# Side-chain preferences of a minibinder against an enterococcal universal stress protein

The target is a universal stress protein from an unclassified Enterococcus.

Target sequence: MNMYEKILVAVDGSKNAELALRHAVALAVKNDAELYILSIIDENAISHSSFAFSKVLAEEKELVRKEMEDHVDYAIDQGLTAVKPIVEIGNPKEYISSSVPTEENVDLIVIGATGKGRLTENAIGTTTNYVVQNAPCNVLVIKE

Starting binder sequence: MKKEAILYLKDKKTGEIIAIAKLIEDNPEDYLEKFENSPIFEEFLELGMSKEEIIEQFKKNFGI

Predicted structure:
């Protein structure tokens, strides 16, 4: 019986998230695990453009949908048989560290050291730090 | 009662952190053998850390 049966990777379009995805897919293939690929659209990051909010949100949803299709295709191309994409709108900290891991009984969370919008690549992102501190399961953080 | 540890994978040449693992285990003494066969252990090996270094960090950071 493999130690990790369910792996969650969080993606946001950043370079570190892409690196985390590649590692998570490799781990899932090697361990014959289910892979949950989670993307969260953070409405608070959009709300400052309030007069165009609906248009910006629809564009973000479409971008995320296409990126998720690419992620799933990549995972299948690497030999993964159980891939479950999840797209949510809400708080990344809560979905990654609590809601999804609890609901799906996730054994391992894989996440990049920084996310979208980071100005320096030497810092650990606030979302990643929150996940490390609050997740109910093991966390693997990938940097560069 | 669950115990937690944070392990750091560092590049030997530069000292830069390459990966971080947060581990949660009820009984880390019993977990060590399982950890040696775990995906996180294998990932640290592939990223360039020796088996001895990974085990040493595990023991140190869990206090065993």
């Amino acid at each position: 019986m493999n130690m990790y049966e369910k792996i969650l990777v969080a993606v946001d379009g950043s370079k570190n998230a892409e690196l985390a995805l590649r590692h998570a897919v490799a781990l899932a293939v090697k361990n014959d695990a289910e892979l949950y690929i989670l993307s969260i659209i953070d409405e608070n990051a959009i709300s400052h453009s309030s007069f165009a909010f609906s248009k910006v949100l629809a564009e973000e949803k479409e971008l995320v949908r296409k990126e998720m299709e690419d992620h799933v295709d990549y995972a299948i191309d690497q030999g993964l048989t159980a891939v479950k994409p999840i797209v949510e709108i809400g708080n990344p900290k809560e979905y990654i560290s609590s809601s999804v891991p609890t609901e799906e009984n996730v054994d391992l969370i894989v996440i990049g050291a920084t996310g979208k919008g980071r100005l320096t690549e030497n810092a650990i992102g606030t979302t990643t730090n929150y996940v490390v501190q609050n997740a109910p399961c093991n966390v693997l953080v990938i940097k560069e | 009662m669950k115990k937690e540890a944070i392990l750091y994978l560092k590049d030997k040449k530069t000292g830069e952190i390459i990966a971080i693992a947060k581990l949660i285990e009820d009984n880390p003494e019993d977990y060590l053998e399982k950890f040696e066969n775990s995906p996180i252990f294998e990932e640290f090996l592939e990223l360039g850390m020796s088996k001895e270094e990974i085990i040493e960090q595990f023991k140190k950071n869990f206090g065993i």

All structures here are computed, and every outcome rests on a prediction rather than a measured affinity.

(1) The first variant makes three mutations in the binder: Ile18→Thr, Ile20→Ala and Leu47→Lys. Both isoleucines lie in the binder's second strand and form backbone hydrogen bonds with the target, Ile18 with Lys143 and Ile20 with Val141, against which it also rests. Leu47, in the second helix, grazes target His23. Predicted affinity decreases sharply, and the model cannot place the binder reliably. Smaller or more polar side chains may leave the paired strands poorly shielded from water, though no one mutation can be blamed.

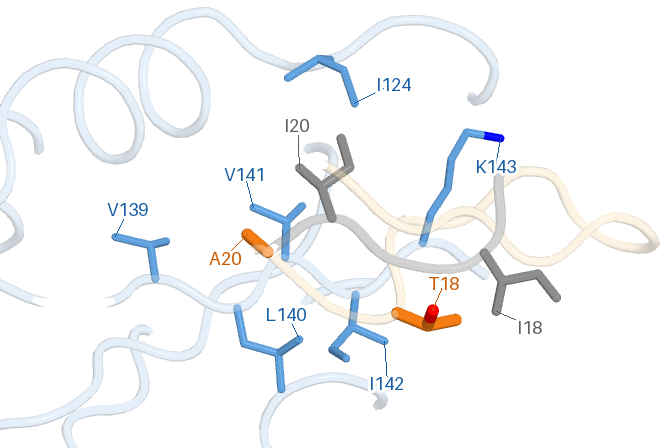
Ile20→Ala and Ile18→Thr are overlaid on the parent pose near target Val141 and Lys143, with old side chains gray, new ones orange and target residues blue. These views use one predicted model apiece and draw its polar contacts as dashes; the description keeps to bonds found in a majority of the models.

(2) Lys22→Leu and Leu23→Ile, in the binder's second strand, accompany Pro39→Gln in its second helix. Lys22 pairs its backbone with target Val139, hydrogen-bonds to the backbone of Val132 and lies against both valines. Leu23 brushes target Asn138, while Pro39 rests on target Tyr4 and Asn31. Predicted binding is much weaker, with no dependable pose. Leucine has no side-chain hydrogen-bond donor to offer target Val132, which is one possible cause among several.

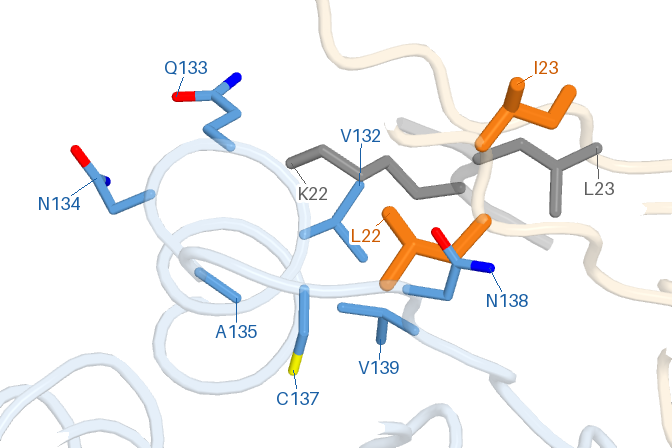
Lys22→Leu and Leu23→Ile are superimposed on the parent pose beside target Val132, Asn138 and Val139.

(3) Pro39→Tyr alone replaces the proline that sits against target Tyr4 and Asn31. Predicted affinity decreases, and the binding mode becomes uncertain. Proline is compact and suits the beginning of a helix, so tyrosine may crowd the contact or loosen the local backbone.

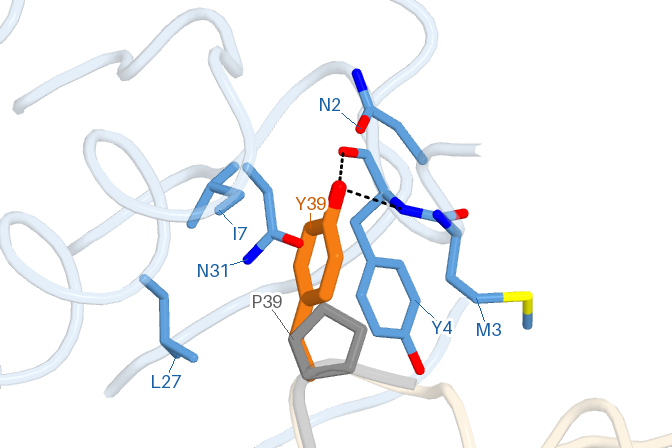
Pro39→Tyr is shown with target Met3, Tyr4 and Asn31.

(4) Glu43→Gln alters a residue in the binder's second helix that touches and hydrogen-bonds to target His23. The variant is predicted to bind more weakly, and its placement is doubtful. Glutamine keeps nearly the same shape but loses the charge, suggesting that a carboxylate is the better partner for this histidine.

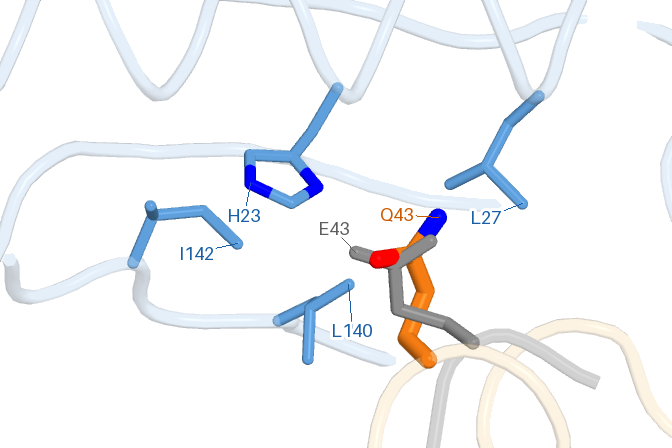
Glu43→Gln is shown beside target His23, Leu27 and Leu140.

(5) Ala19→Met enlarges a residue in the binder's second strand that has only marginal contact with target Val141. Predicted binding is weaker, and no trustworthy complex emerges. The original contact explains little, but there may be too little room for a long side chain beside the paired strands.

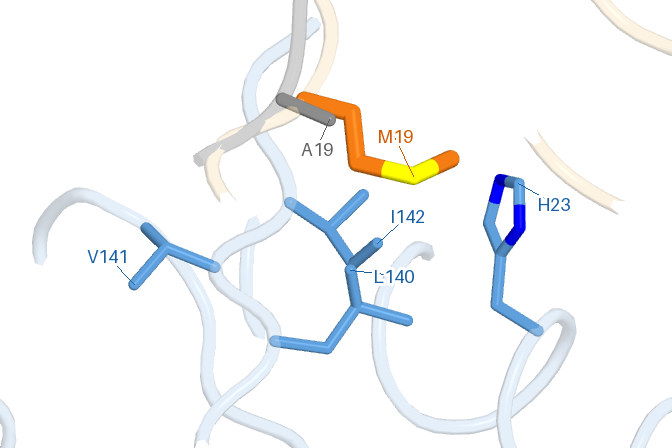
Ala19→Met is shown near target Leu140, Val141 and Ile142.

(6) This variant combines Leu23→Phe, Lys34→Gln and Glu43→Asp. Leu23 and Lys34, the latter in the binder's first helix, only skim target Asn138 and Met3, respectively, whereas Glu43 hydrogen-bonds to target His23. There is a large decrease in predicted affinity, and the pose is unreliable. Aspartate keeps the charge but may be too short to reach the histidine, although either of the other mutations could also be responsible.

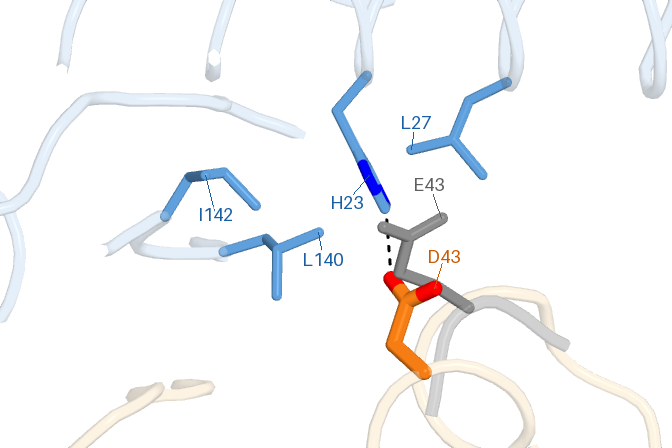
Glu43→Asp is shown with target His23, Leu27 and Leu140.

(7) Glu43→Asn changes only the binder's hydrogen-bond partner for target His23. Predicted affinity decreases, leaving the binder's position unsettled. Asparagine is both shorter than glutamate and neutral. Taken with the glutamine variant, this suggests that an amide is an inadequate substitute at either length.

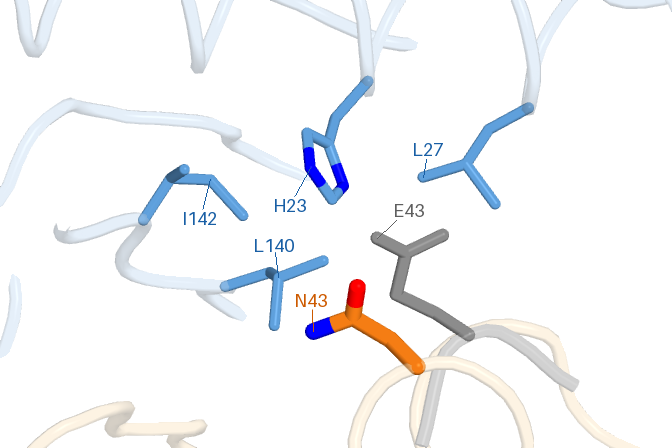
Glu43→Asn is shown next to target His23 and Leu140.

(8) Pro39→His, Glu42→Trp and Glu43→Asp all fall in the binder's second helix. Pro39 meets target Tyr4 and Asn31, Glu42 lies against target Lys30 and forms a salt bridge with it, and Glu43 engages target His23. Predicted binding is far weaker, without a credible docked structure. Added bulk, a lost charge pair and a shortened acid could each disturb this helix's fit, and their effects cannot be separated.

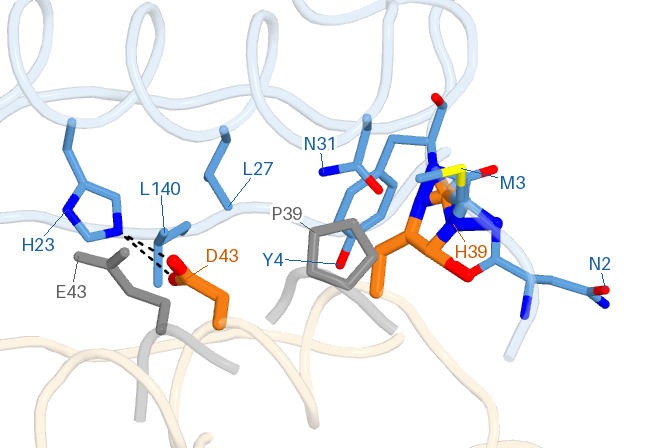
Pro39→His and Glu43→Asp are shown among target Tyr4, His23 and Asn31.

(9) The mutations here are Ile20→Lys, Lys34→Phe and Glu42→Asp. In the parent sequence, Ile20 pairs with and covers target Val141, Lys34 lightly touches target Met3, and Glu42 forms a salt bridge with target Lys30. Predicted affinity decreases greatly, and the model settles on no reliable arrangement. Placing a charge against a nonpolar valine is plausibly costly, but that mutation is not tested alone.

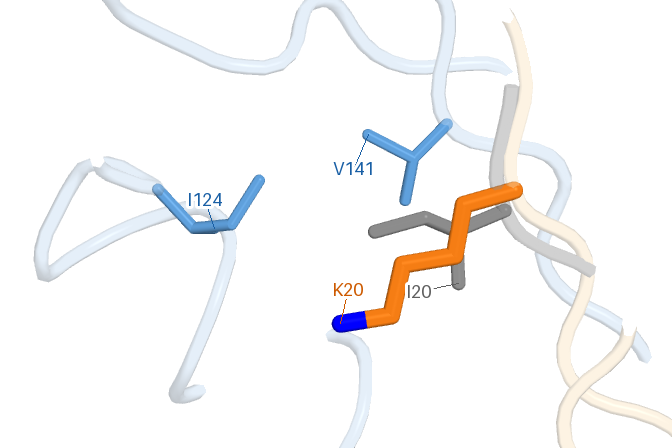
Ile20→Lys is shown near target Ile124 and Val141.

(10) Leu23→Gly removes a side chain from the binder's second strand that scarcely reaches target Asn138. Predicted binding is much weaker, and the pose is in doubt. So slight a contact does not account for the loss. Glycine is flexible and a poor strand former, so it may destabilize the segment that presents binder Lys22 and Ile24 to the target.

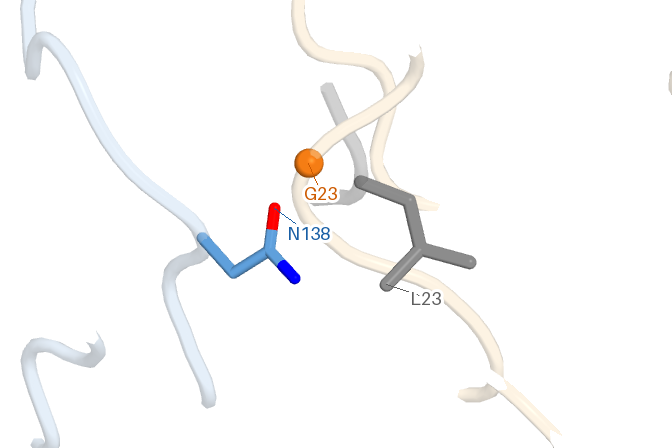
Leu23→Gly is overlaid on the parent pose beside target Asn138.

(11) Lys22→Gln replaces the binder lysine that lies along target Val132 and Val139 and hydrogen-bonds to the Val132 backbone. A steep decrease in predicted affinity follows, with no convincing pose. Target Val132 lies near the end of a helix, where free backbone carbonyls welcome a positive charge. Glutamine, like the leucine tried earlier, lacks lysine's charge and reach, which may explain the result.

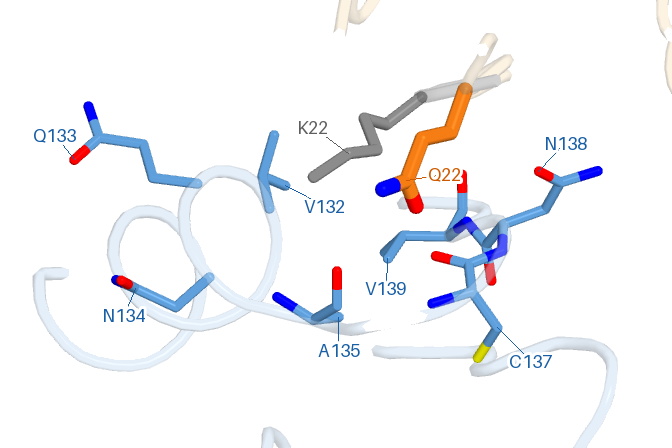
Lys22→Gln is superimposed on the parent pose near target Val132, Ala135 and Val139.

(12) Lys34→Ile changes a residue in the binder's first helix that makes only glancing contact with target Met3. Predicted binding is far weaker, and the complex cannot be modelled with confidence. The contacts do not explain this. Exchanging a flexible, polar side chain for a hydrophobic one may disturb the helix or its position, a possibility that also fits the earlier phenylalanine, though it says little about the glutamine.

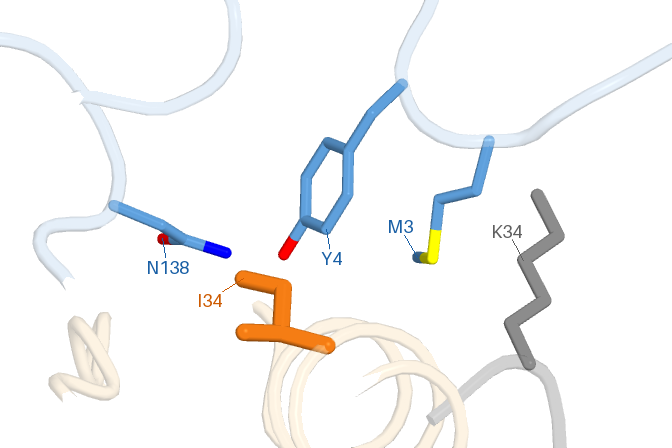
Lys34→Ile is overlaid on the parent pose with target Met3, Tyr4 and Asn138.

(13) Ser38→Asp alters the loop just before the binder's second helix, where serine has no persistent contact with the target. Predicted affinity increases greatly. Asp38 rests against target Met3 and Tyr4 and hydrogen-bonds to Tyr4, while binder Glu42 loses its packing against target Lys30. The carboxylate probably anchors the loop to the target's N-terminal segment, and it may also cap the binder helix that follows. This variant becomes the parent sequence.

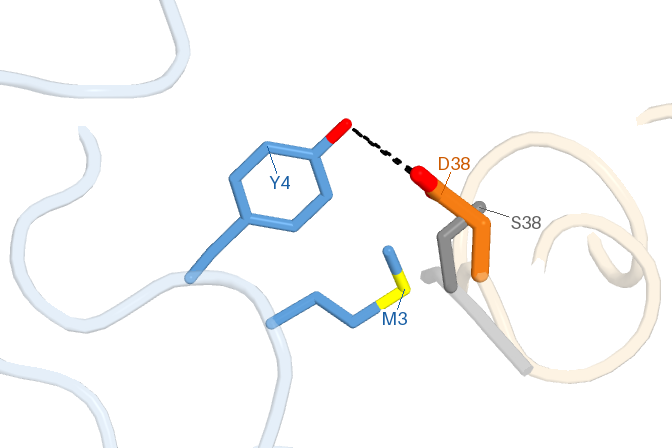
Ser38→Asp is shown beside target Met3 and Tyr4.

(14) The new parent receives Glu16→Asp, Ala21→Thr and Lys22→Gln. Glu16, in a binder loop, grazes target Asn122, and Ala21, in the second strand, grazes target Val139. Lys22 bonds to the backbones of target Val132 and Val139. Predicted affinity decreases sharply, and the placement is unreliable. Lys22→Gln caused a large loss by itself in the earlier parent and is the likeliest cause, though the other mutations may contribute.

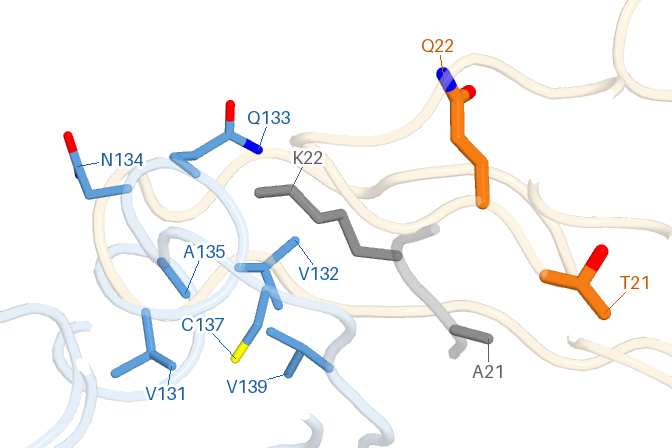
Lys22→Gln and Ala21→Thr are laid over the parent pose near target Val132 and Val139.

(15) Ile18→Thr and Lys34→Leu are combined with Asp38→Ala. Ile18 pairs its backbone with target Lys143, Lys34 brushes target Met3, and Asp38 contacts Met3 and hydrogen-bonds to target Tyr4. Predicted binding is much weaker, with no well-defined pose. Alanine cannot supply a side-chain hydrogen bond, but the other two mutations also repeat or resemble changes in earlier variants that fared badly, so the cause may be shared.

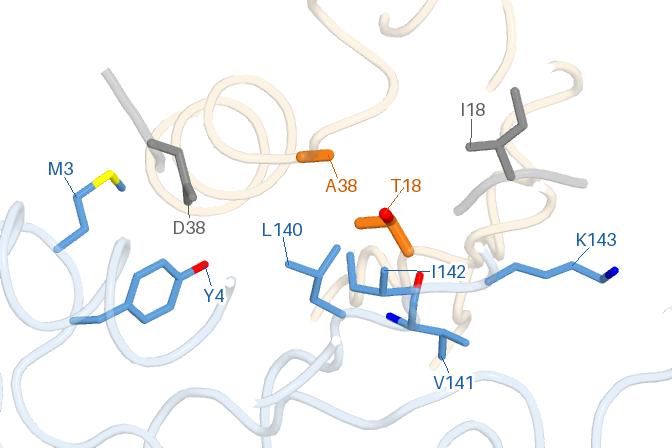
Asp38→Ala and Ile18→Thr are overlaid on the parent pose with target Met3, Tyr4 and Lys143.

(16) This variant carries Tyr8→Thr, Ile18→Leu and Asp30→Ala. Tyr8, in the binder's first strand, and Asp30, in its first helix, make no lasting target contact, while Ile18 pairs with target Lys143. Predicted affinity increases. Leu18 keeps that pairing, extends it to target Glu144 and also lies against Glu144, and binder Glu16 now rests on target Lys143. Thr8 and Ala30 remain clear of the target. Longer strand pairing is a plausible explanation, but indirect effects of those two mutations cannot be excluded. All three are carried forward in the parent sequence.

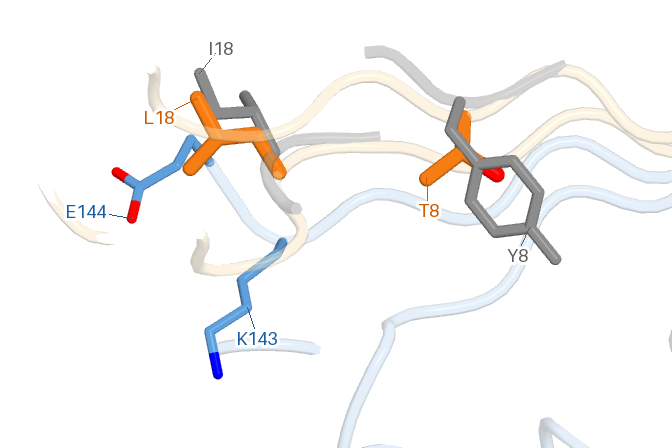
Ile18→Leu and Tyr8→Thr are shown with target Lys143 and Glu144.

(17) Glu16→Lys is introduced with Glu46→Asn and Leu47→Met. Glu16 forms a salt bridge with target Lys143 but sits near the like charge of target Glu144. In the binder's second helix, Glu46 forms a salt bridge with target Lys30, and Leu47 skims target His23 and Glu144. Predicted affinity is essentially unchanged. Lys16 pairs instead with target Glu121, Asn46 has no stable target contact, and Met47 settles against target His23, while binder Glu43 loses its packing with target His23 and Leu140. Gains and losses may cancel, and the parent sequence is retained.

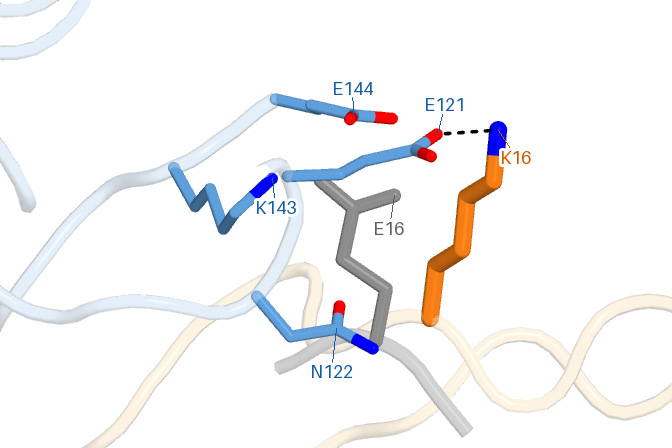
Glu16→Lys is shown among target Glu121, Lys143 and Glu144.

(18) Asp38→Ser restores the starting residue at the binder position that touches target Met3 and hydrogen-bonds to target Tyr4. Predicted binding is weaker. Ser38 still touches Met3 but no longer engages Tyr4. Elsewhere, binder Lys22 and Ile40 gain packing against target Val139 and Leu108, respectively, and binder Glu16 loses its packing against target Lys143. The reversal supports the inference that the aspartate's bond to Tyr4 matters, so Asp38 stays.

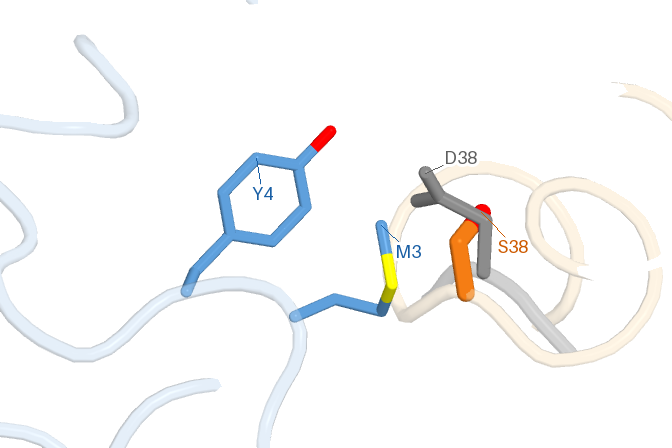
Asp38→Ser is shown next to target Met3 and Tyr4.

The best design overall is variant 16, which differs from the start by Tyr8→Thr, Ile18→Leu, Asp30→Ala and Ser38→Asp. Its predicted binding is far stronger than that of the starting binder, and its interface is modelled with confidence.

Final binder sequence: MKKEAILTLKDKKTGEILAIAKLIEDNPEAYLEKFENDPIFEEFLELGMSKEEIIEQFKKNFGI

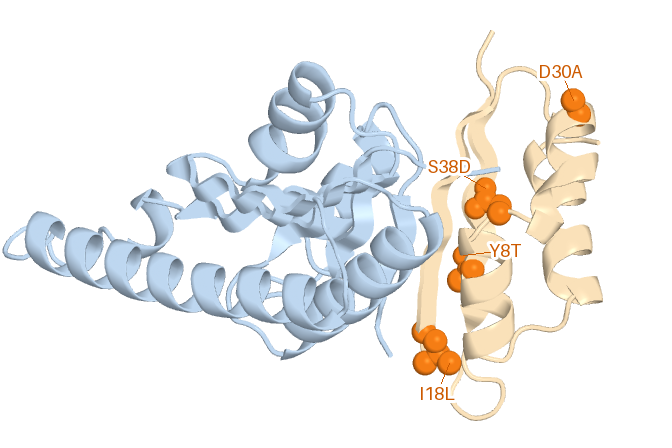
The final complex is shown with the target pale blue, the binder pale orange and the side chains that differ from the start as orange spheres.

The predictions favor a binder that lays a strand along target residues Asn138 to Glu144, with backbone hydrogen bonds from binder positions 18, 20, 22 and 24. Nonpolar side chains suit most of this strand: leucine at 18 beside target Glu144, isoleucine at 20 over target Val141, and isoleucine at 24 against target Pro136 and Cys137. Position 22 favors lysine, which reaches the backbone of target Val132.

Beyond the strand, the clearest predicted preference is for aspartate at binder position 38, hydrogen-bonded to target Tyr4. Binder Tyr31, Lys34 and Pro39 surround target Met3, and Glu43 supplies a full-length acid for target His23. The salt bridges from binder Glu16 and Glu46 appear more negotiable, although they were exchanged without loss only in combination with Leu47→Met.

The predictions disfavor glutamine at binder position 22, amides at 43, tyrosine at 39 and a return to serine at 38. They also disfavor methionine at 19, glycine at 23 and isoleucine at 34, where the original residues hardly contact the target. A position with little direct contact is therefore not necessarily free to change.